# Substitutions in a minibinder against an archaeal HEPN domain protein

The target is a HEPN domain-containing protein from Candidatus Bathyarchaeota archaeon.

Target sequence: MAINEKLFKALESATHYLKEVISTLNVDFKDFEYAVWHLAADLEYALLLFSLLLGEHDASSWRPNSVGNMDLSKTIDSIRDLLDRSIKALAVGNKLDAYKFAYMARHHVFIIQEDISKRKKQEVGKK

Starting binder sequence: LIERLKELKQEALDKGMFLLHDQVSQILEAFEKVEADDDISDKNKEKVRKIIRKVIKAAEEKLS

The predicted pose of the binder on its target:
Amino acid sequence: MAINEKLFKALESATHYLKEVISTLNVDFKDFEYAVWHLAADLEYALLLFSLLLGEHDASSWRPNSVGNMDLSKTIDSIRDLLDRSIKALAVGNKLDAYKFAYMARHHVFIIQEDISKRKKQEVGKK
Amino acid sequence: LIERLKELKQEALDKGMFLLHDQVSQILEAFEKVEADDDISDKNKEKVRKIIRKVIKAAEEKLS
């Protein structure tokens, strides 16, 4: 199976978990955390595959600033847009843009993971 | 490499570094998928191992 096909499957799996992130937001924290974890894992796998396809890149210019109190709804909307753009870029053969959008999506997921981590620390300290 | 990632995962958890624990856990799962995939050549698996070695070094620096 070609690396491109593995990438499409990974990004489709990420899209599935993003739908779960949306459906569990403000509904069930445990289910939300689970969905976010797997979204991140799928994106890490996709980024490893992109590295095989494109070689090593200096992605430092693609890093958004980390902001620990971003609006989760806006962050989720950004991830959805970036994943859609990554898939569309890969489908037309624009591998570098596909990689860039997936990398940006992963860093937005990191913002959500920071928020989850803060909630977990607060819960331990209060209870 | 897998064993080292598991050690760093546990160390991050023991120190209450939940974000680092999650990051190491997620890259470990991704790496295991690559290592288990017979369709990925040994040459390509070695390229991934080089990336993972860099990730390990970065995690060790955060834990130090």
């Amino acid at each position: 199976m070609a690396i491109n096909e593995k990438l499409f499957k990974a990004l489709e799996s990420a899209t599935h978990y993003l739908k779960e992130v949306i459906s569990t937001l403000n509904v069930d924290f445990k289910d939300f955390e689970y969905a976010v974890w797997h979204l991140a894992a799928d994106l890490e796998y996709a980024l490893l595959l992109f590295s095989l396809l494109l070689g090593e890149h200096d992605a430092s210019s693609w890093r958004p600033n980390s902001v620990g109190n971003m609006d989760l709804s806006k962050t989720i909307d950004s991830i959805r847009d970036l994943l859609d753009r990554s898939i569309k870029a890969l489908a037309v053969g624009n591998k570098l843009d596909a990689y860039k959008f997936a990398y940006m999506a992963r860093h937005h997921v990191f913002i959500i993971q920071e928020d989850i981590s803060k909630r977990k620390k607060q819960e331990v300290g209060k209870k | 490499l897998i064993e080292r990632l598991k050690e760093l995962k546990q160390e991050a958890l023991d120190k209450g570094m939940f974000l680092l624990h999650d990051q190491v856990s997620q890259i470990l799962e991704a790496f295991e998928k690559v290592e288990a995939d017979d369709d990925i050549s040994d040459k390509n698996k070695e390229k991934v191992r080089k990336i993972i070695r860099k990730v390990i070094k970065a995690a060790e620096e955060k834990l130090s």

All structures and binding effects described here are predicted by computation, not measured.

## Round 1: Gln26 to Leu, Asp37 to Asn

Gln26, in the binder's second helix, lies against the target's Trp37, Ala40 and Ala41 and hydrogen-bonds to its Gln113. Asp37, in a binder loop, forms a salt bridge with target Lys6.

Predicted affinity is far lower than the starting design's. Leu26 keeps the nonpolar contacts but cannot hydrogen-bond to Gln113, and Asn37 reduces the salt bridge to a hydrogen bond. Either loss could matter.

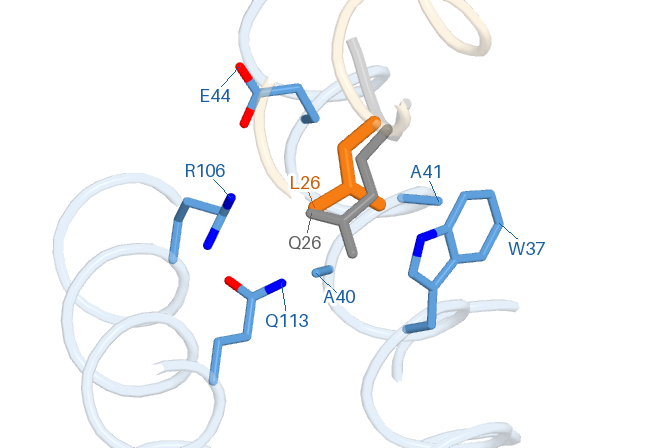
Gln26 to Leu near target Trp37, Ala40, Ala41 and Gln113, with the old side chain gray, the new one orange and target residues blue. Dashes in these pictures mark polar contacts in a single prediction; only those that persist from model to model count as bonds in the text.

## Round 2: Leu19 to Thr, Asn44 to Phe

Leu19, in the second helix, touches the target's Phe110, Gln113 and Glu114. Asn44, in the third, touches target Leu52.

The variant scores far below the starting design in silico. It cannot be placed reliably on the target, so contacts offer no explanation.

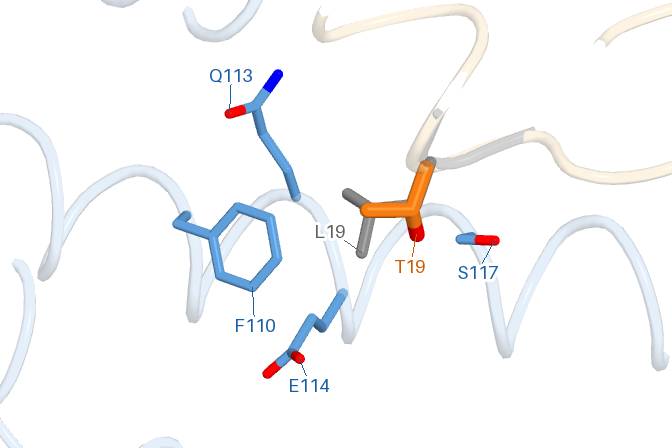
Leu19 to Thr, overlaid on the earlier pose, near target Phe110, Gln113 and Glu114.

## Round 3: Glu29 to Tyr, Asp37 to Asn

The binder's Glu29 rests on target Trp37, while its Asp37 pairs with target Lys6.

Predicted affinity is essentially unchanged, and the starting design stays. Tyr29 reaches target Ala41 as well as Trp37, and Asn37 again hydrogen-bonds to Lys6. Unless the effects cancel, Asn37 is tolerated, which points to Leu26 as the main problem in round 1.

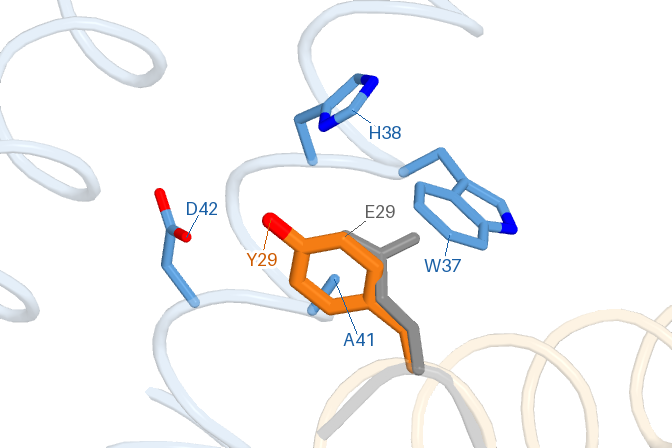
Glu29 to Tyr beside target Trp37 and Ala41.

## Round 4: Asp22 to Glu, Asn44 to Met

Asp22, in the second helix, only grazes the target's Trp37 and Gln113. Binder Asn44 meets target Leu52.

This pair underperforms in silico. Glu22 hydrogen-bonds to Trp37 and Met44 adds target Ile3 to its Leu52 contact, but binder Ile51 loses target Leu48. That lost nonpolar packing may outweigh the gains.

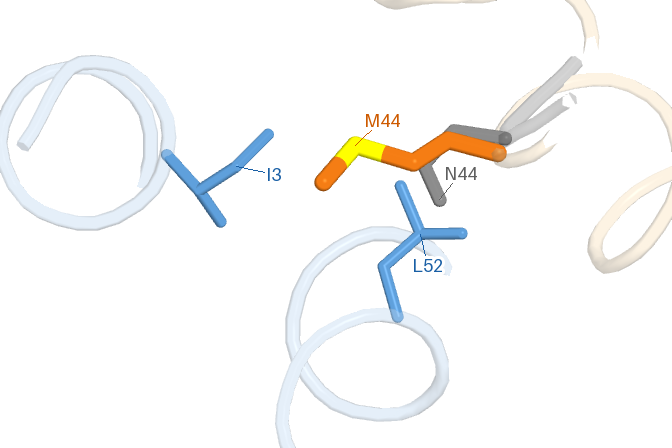
Asn44 to Met near target Ile3 and Leu52.

## Round 5: Gln26 to Tyr, Ile40 to Leu

Binder Gln26 links the target's Trp37, Ala40 and Ala41 with its Gln113. Ile40, in the binder loop, leans on target Lys6.

Predicted affinity is lower. Leu40 still touches Lys6. Tyr26 keeps the Gln113 hydrogen bond and trades target Ala41 for Glu44, while binder Gln23 loses target Phe110. The ring may be too bulky here even with the bond intact.

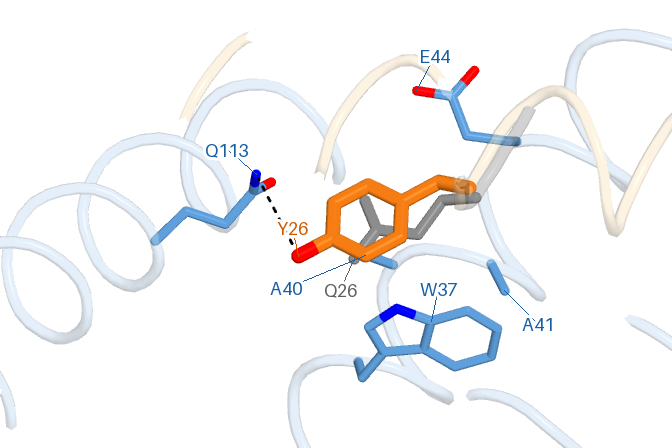
Gln26 to Tyr among target Trp37, Ala40, Glu44 and Gln113.

## Round 6: Asp22 to Gln, Ala30 to Trp

Binder Asp22 sits at the fringe of target Trp37 and Gln113. Ala30, further along the same helix, fits against target Glu44 and Tyr45.

The modelled complex scores far below the starting design. Gln22 hydrogen-bonds to target Glu33 and touches Trp37, while Trp30 hydrogen-bonds to Glu44 and reaches target Leu48. However, the binder's Phe18, Leu19 and Gln23 lose the target's Lys121, Glu114 and Phe110, respectively. The large indole may lever that end of the helix away.

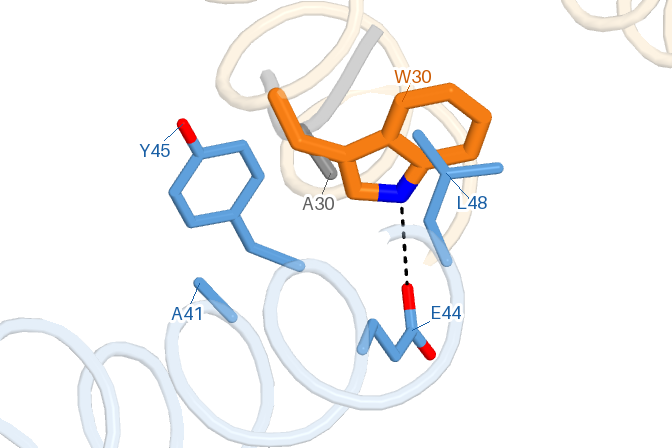
Ala30 to Trp beside target Glu44, Tyr45 and Leu48.

## Round 7: Ser25 to Val, Ile51 to Ser

Ser25, in the second helix, touches target Trp37. Ile51, in the third, rests against target Leu48.

Predicted affinity is much lower. Val25 retains Trp37, but Ser51 makes no lasting contact with the target. Removing hydrophobic cover from Leu48 is a plausible cause, though Val25 could contribute.

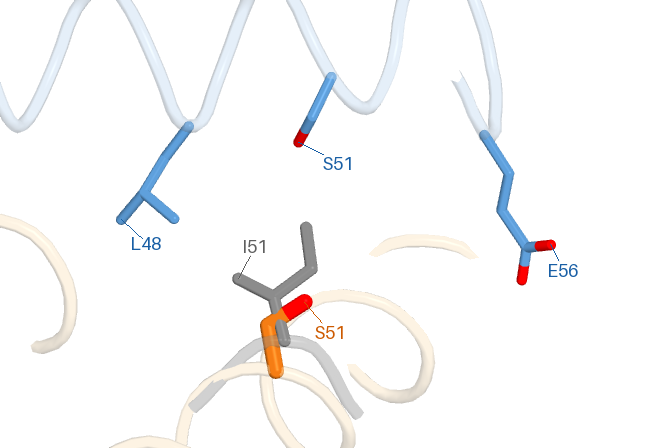
Ile51 to Ser near target Leu48, Ser51 and Glu56.

## Round 8: Gln23 to Arg, Glu29 to Gln

The binder's Gln23 lies against target Phe110, and its Glu29 against target Trp37.

The variant scores level with the starting design in silico and is not adopted. Gln29 keeps the Trp37 contact, suggesting that it needs no negative charge. Arg23 comes near the like-charged target Arg106, with no evident net penalty.

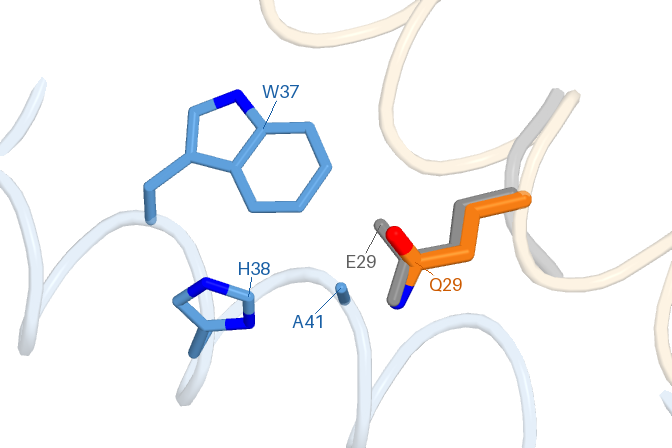
Glu29 to Gln near target Trp37, His38 and Ala41.

## Round 9: Leu19 to Phe, Ile51 to Thr

Binder Leu19 covers the target's Phe110, Gln113 and Glu114, and binder Ile51 meets its Leu48.

Predicted affinity holds steady, so the starting design remains. Phe19 keeps the same partners, while Thr51 only brushes Leu48. Threonine's branched shape and methyl group may preserve just enough of isoleucine's character, or Phe19 may offset a loss.

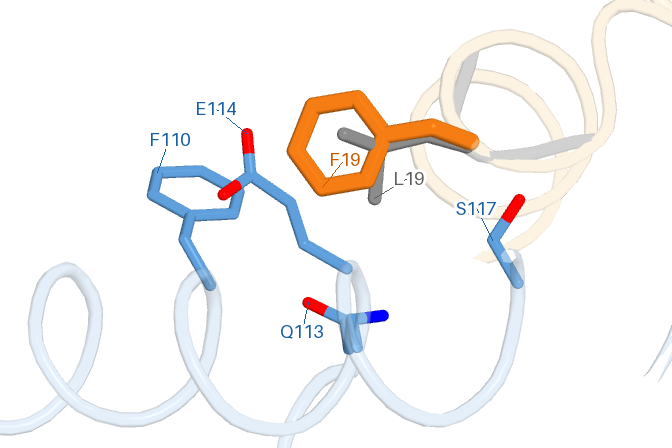
Leu19 to Phe against target Phe110, Gln113 and Glu114.

## Round 10: Ala30 to Tyr, Ile51 to Asn

Binder Ala30 sits close to target Glu44 and Tyr45, and binder Ile51 touches target Leu48.

The pair underperforms badly in silico. No trustworthy binding arrangement emerges, leaving the cause open, although a ring at 30 and a polar residue at 51 have each appeared in an earlier large drop.

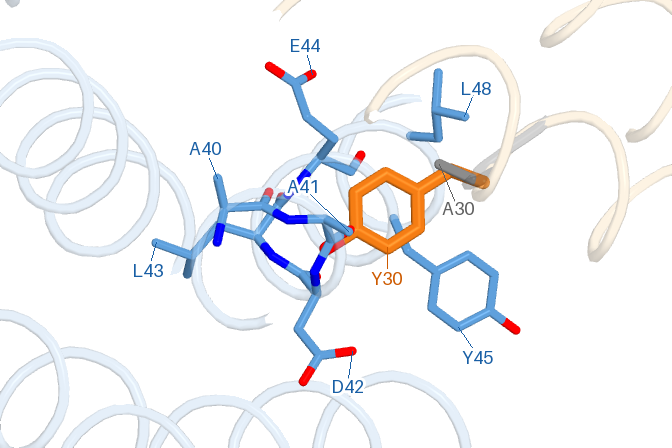
Ala30 to Tyr, overlaid on the earlier pose, near target Glu44, Tyr45 and Leu48.

## Round 11: Ala30 to Trp, Val48 to Tyr

Binder Ala30 faces target Glu44 and Tyr45. Val48, in the third helix, contacts target Leu48 and Leu52.

Predicted affinity is about the same, and the variant is set aside. The binder docks differently, however. Trp30 now meets the target's Ala40, Glu44, Arg106 and Gln113, while Tyr48 meets its Tyr34, Trp37, His38 and Ala41 and hydrogen-bonds to the Trp37 backbone. This tie therefore does not show that the original pose has room for these rings.

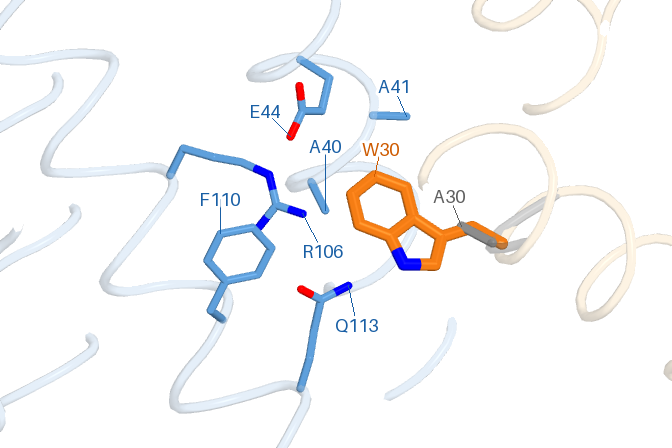
Ala30 to Trp, with the old binder overlaid on the new pose, near target Ala40, Glu44, Arg106 and Gln113.

## Round 12: Gln26 to Met, Glu29 to Thr

The binder's Gln26 and Glu29 both touch target Trp37. Gln26 also contacts target Ala40 and Ala41 and hydrogen-bonds to Gln113.

The computed result falls below the starting design. Thr29 keeps Trp37, and Met26 touches all of glutamine's partners but lacks the hydrogen bond. Since methionine is similar in size, the missing polar group is a likely factor.

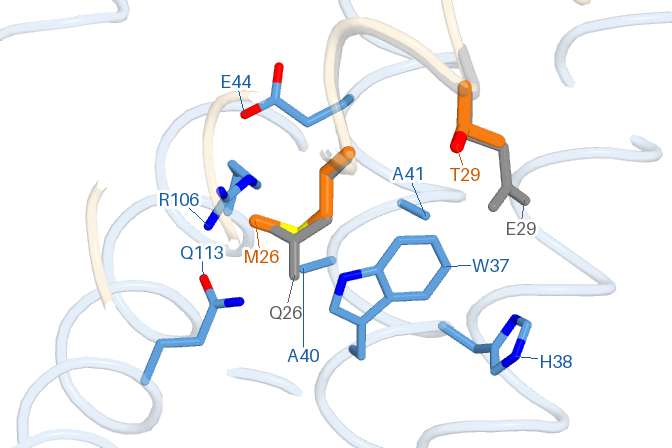
Gln26 to Met and Glu29 to Thr near target Trp37, Ala40, Ala41 and Gln113.

## Round 13: Asp22 to Ile, Ile40 to His

Binder Asp22 makes marginal contact with target Trp37 and Gln113, and binder Ile40 lies against target Lys6.

Predicted affinity is lower. The new residues reproduce the old contacts, and binder Gln26 and Asp39 gain hydrogen bonds to the target's backbone. Yet the binder's Phe18, Leu19 and Gln26 lose target Lys121, Gln113 and Ala41, respectively, suggesting a looser fit along the second helix.

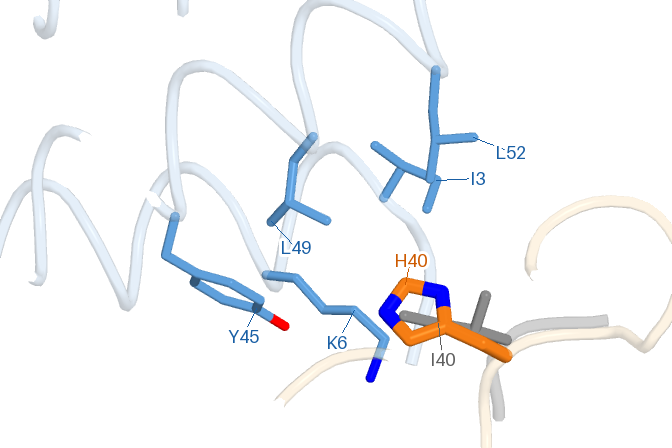
Ile40 to His near target Ile3, Lys6 and Tyr45.

## Round 14: Gln26 to Met, Val48 to Leu

Binder Gln26 hydrogen-bonds to target Gln113 beside Trp37, Ala40 and Ala41. Binder Val48 spans target Leu48 and Leu52.

This variant scores far below the starting design in silico. Met26 gains target Glu44 but loses Gln113 entirely, and the binder's new leucine misses Leu52. Binder Gln23, Ser25 and Ala30 also shed contacts. The drop exceeds that of round 12, hinting that the larger residue at 48 adds to the cost.

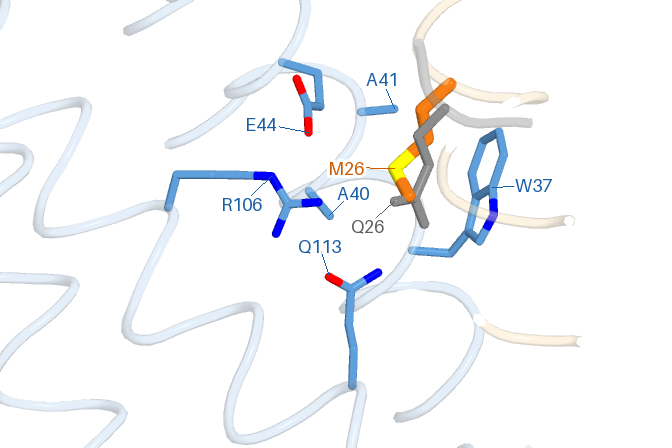
Gln26 to Met among target Trp37, Ala40, Ala41, Glu44 and Gln113.

## Round 15: Ile40 to Lys, Ile51 to Gln

These binder isoleucines touch target Lys6 and Leu48, respectively.

Predicted affinity is far lower, and the docking is too uncertain to interpret. Repulsion between Lys40 and Lys6, or a polar amide facing Leu48, are only possibilities.

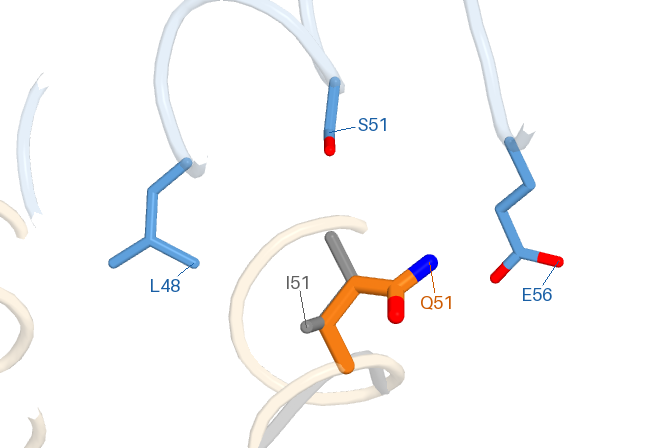
Ile51 to Gln, overlaid on the earlier pose, near target Leu48, Ser51 and Glu56.

## Round 16: Asp22 to Met, Gln26 to Asn

Binder Asp22 skims target Trp37 and Gln113. Binder Gln26 touches target Trp37, Ala40 and Ala41 and hydrogen-bonds to Gln113.

The pair outperforms the starting design in silico and becomes the best design so far. Met22 settles against the target's Gln113, Ile116 and Ser117, a patch that Glu, Gln and Ile did not fill. Asn26 keeps the Gln113 bond and adds one to the Trp37 backbone. Binder Phe18 and Leu19 now engage Ser117, and Glu29 shifts from Trp37 to Ala41. A shorter amide and a flexible hydrophobic chain may seat the helix more closely, but their contributions cannot be separated.

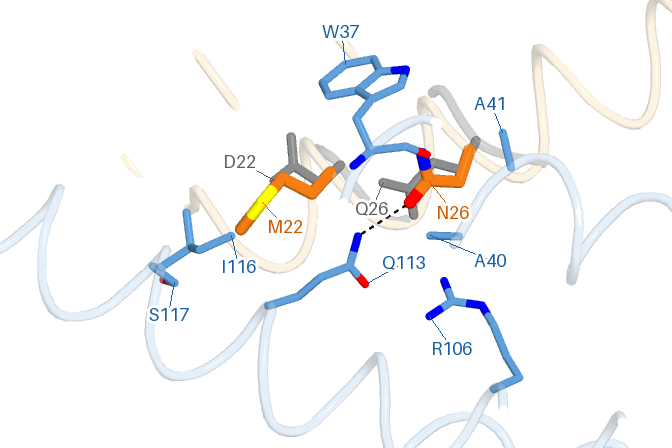
Gln26 to Asn and Asp22 to Met near target Trp37, Ala40, Gln113, Ile116 and Ser117.

## Round 17: Asp39 to Glu, Lys62 to Glu

In the best design so far, loop residue Asp39 forms a salt bridge with target Lys6 and hydrogen-bonds to the backbone of target Met1. Lys62, near the end of the binder's third helix, has no stable target partner.

Predicted affinity is higher, and both substitutions join Met22 and Asn26. Glu39 keeps aspartate's interactions and also lies against Met1. Glu62 forms a salt bridge with target Arg63. Binder Leu20 and Gln23 gain contact with target Trp62, and Gln23 hydrogen-bonds to Arg63, although Asn26's bond to the Trp37 backbone and some other contacts lapse. The charge reversal may help draw in this target loop, but neither substitution is tested alone.

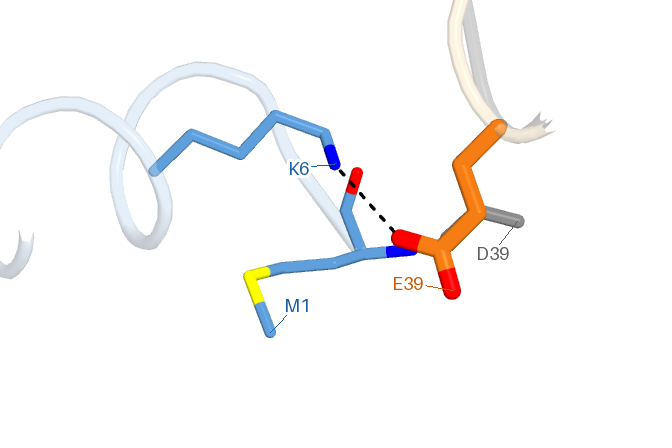
Asp39 to Glu beside target Met1 and Lys6.

## The resulting design

The best design overall carries Met22, Asn26, Glu39 and Glu62. Its interface is modelled with confidence, and its predicted affinity is far higher than the starting design's.

Final binder sequence: LIERLKELKQEALDKGMFLLHMQVSNILEAFEKVEADDEISDKNKEKVRKIIRKVIKAAEEELS

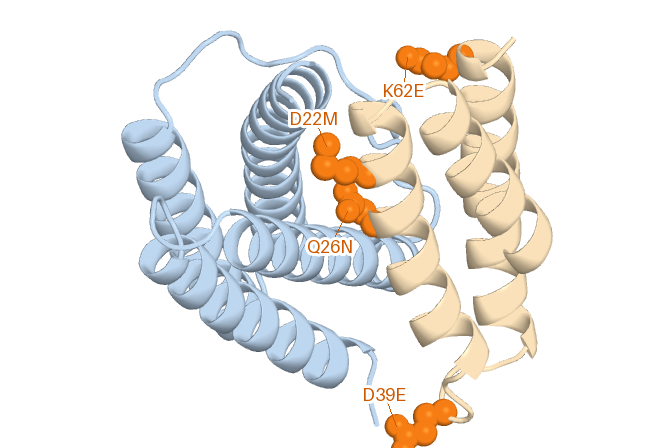
The final complex, with the target pale blue, the binder pale orange and the substituted side chains as orange spheres.

## What the predictions favor against this target

The binder's second helix carries most of the modelled interface. The predictions favor large hydrophobic residues at binder positions 18 and 19 and methionine at 22, along the target helix from Gln113 to Val124. Position 26 does best with a compact amide that hydrogen-bonds to target Gln113, and position 30 with a small side chain facing target Glu44 and Tyr45. Position 29 appears more forgiving.

The binder's Ile27, Val34, Val48 and Ile51 supply branched hydrophobic cover for target Leu48, while its Leu20, Gln23, Val24 and Val55 meet target Trp62. Acidic residues at binder positions 39 and 62 complement target Lys6 and Arg63.

Because substitutions come in pairs, the warnings are inferences. The predictions discourage Leu, Met or Tyr at binder position 26, rings at 30 in this pose, Ser, Asn or Gln at 51, and the replacements tried for Ile40 and Asn44. New local contacts tend not to pay when packing elsewhere is lost.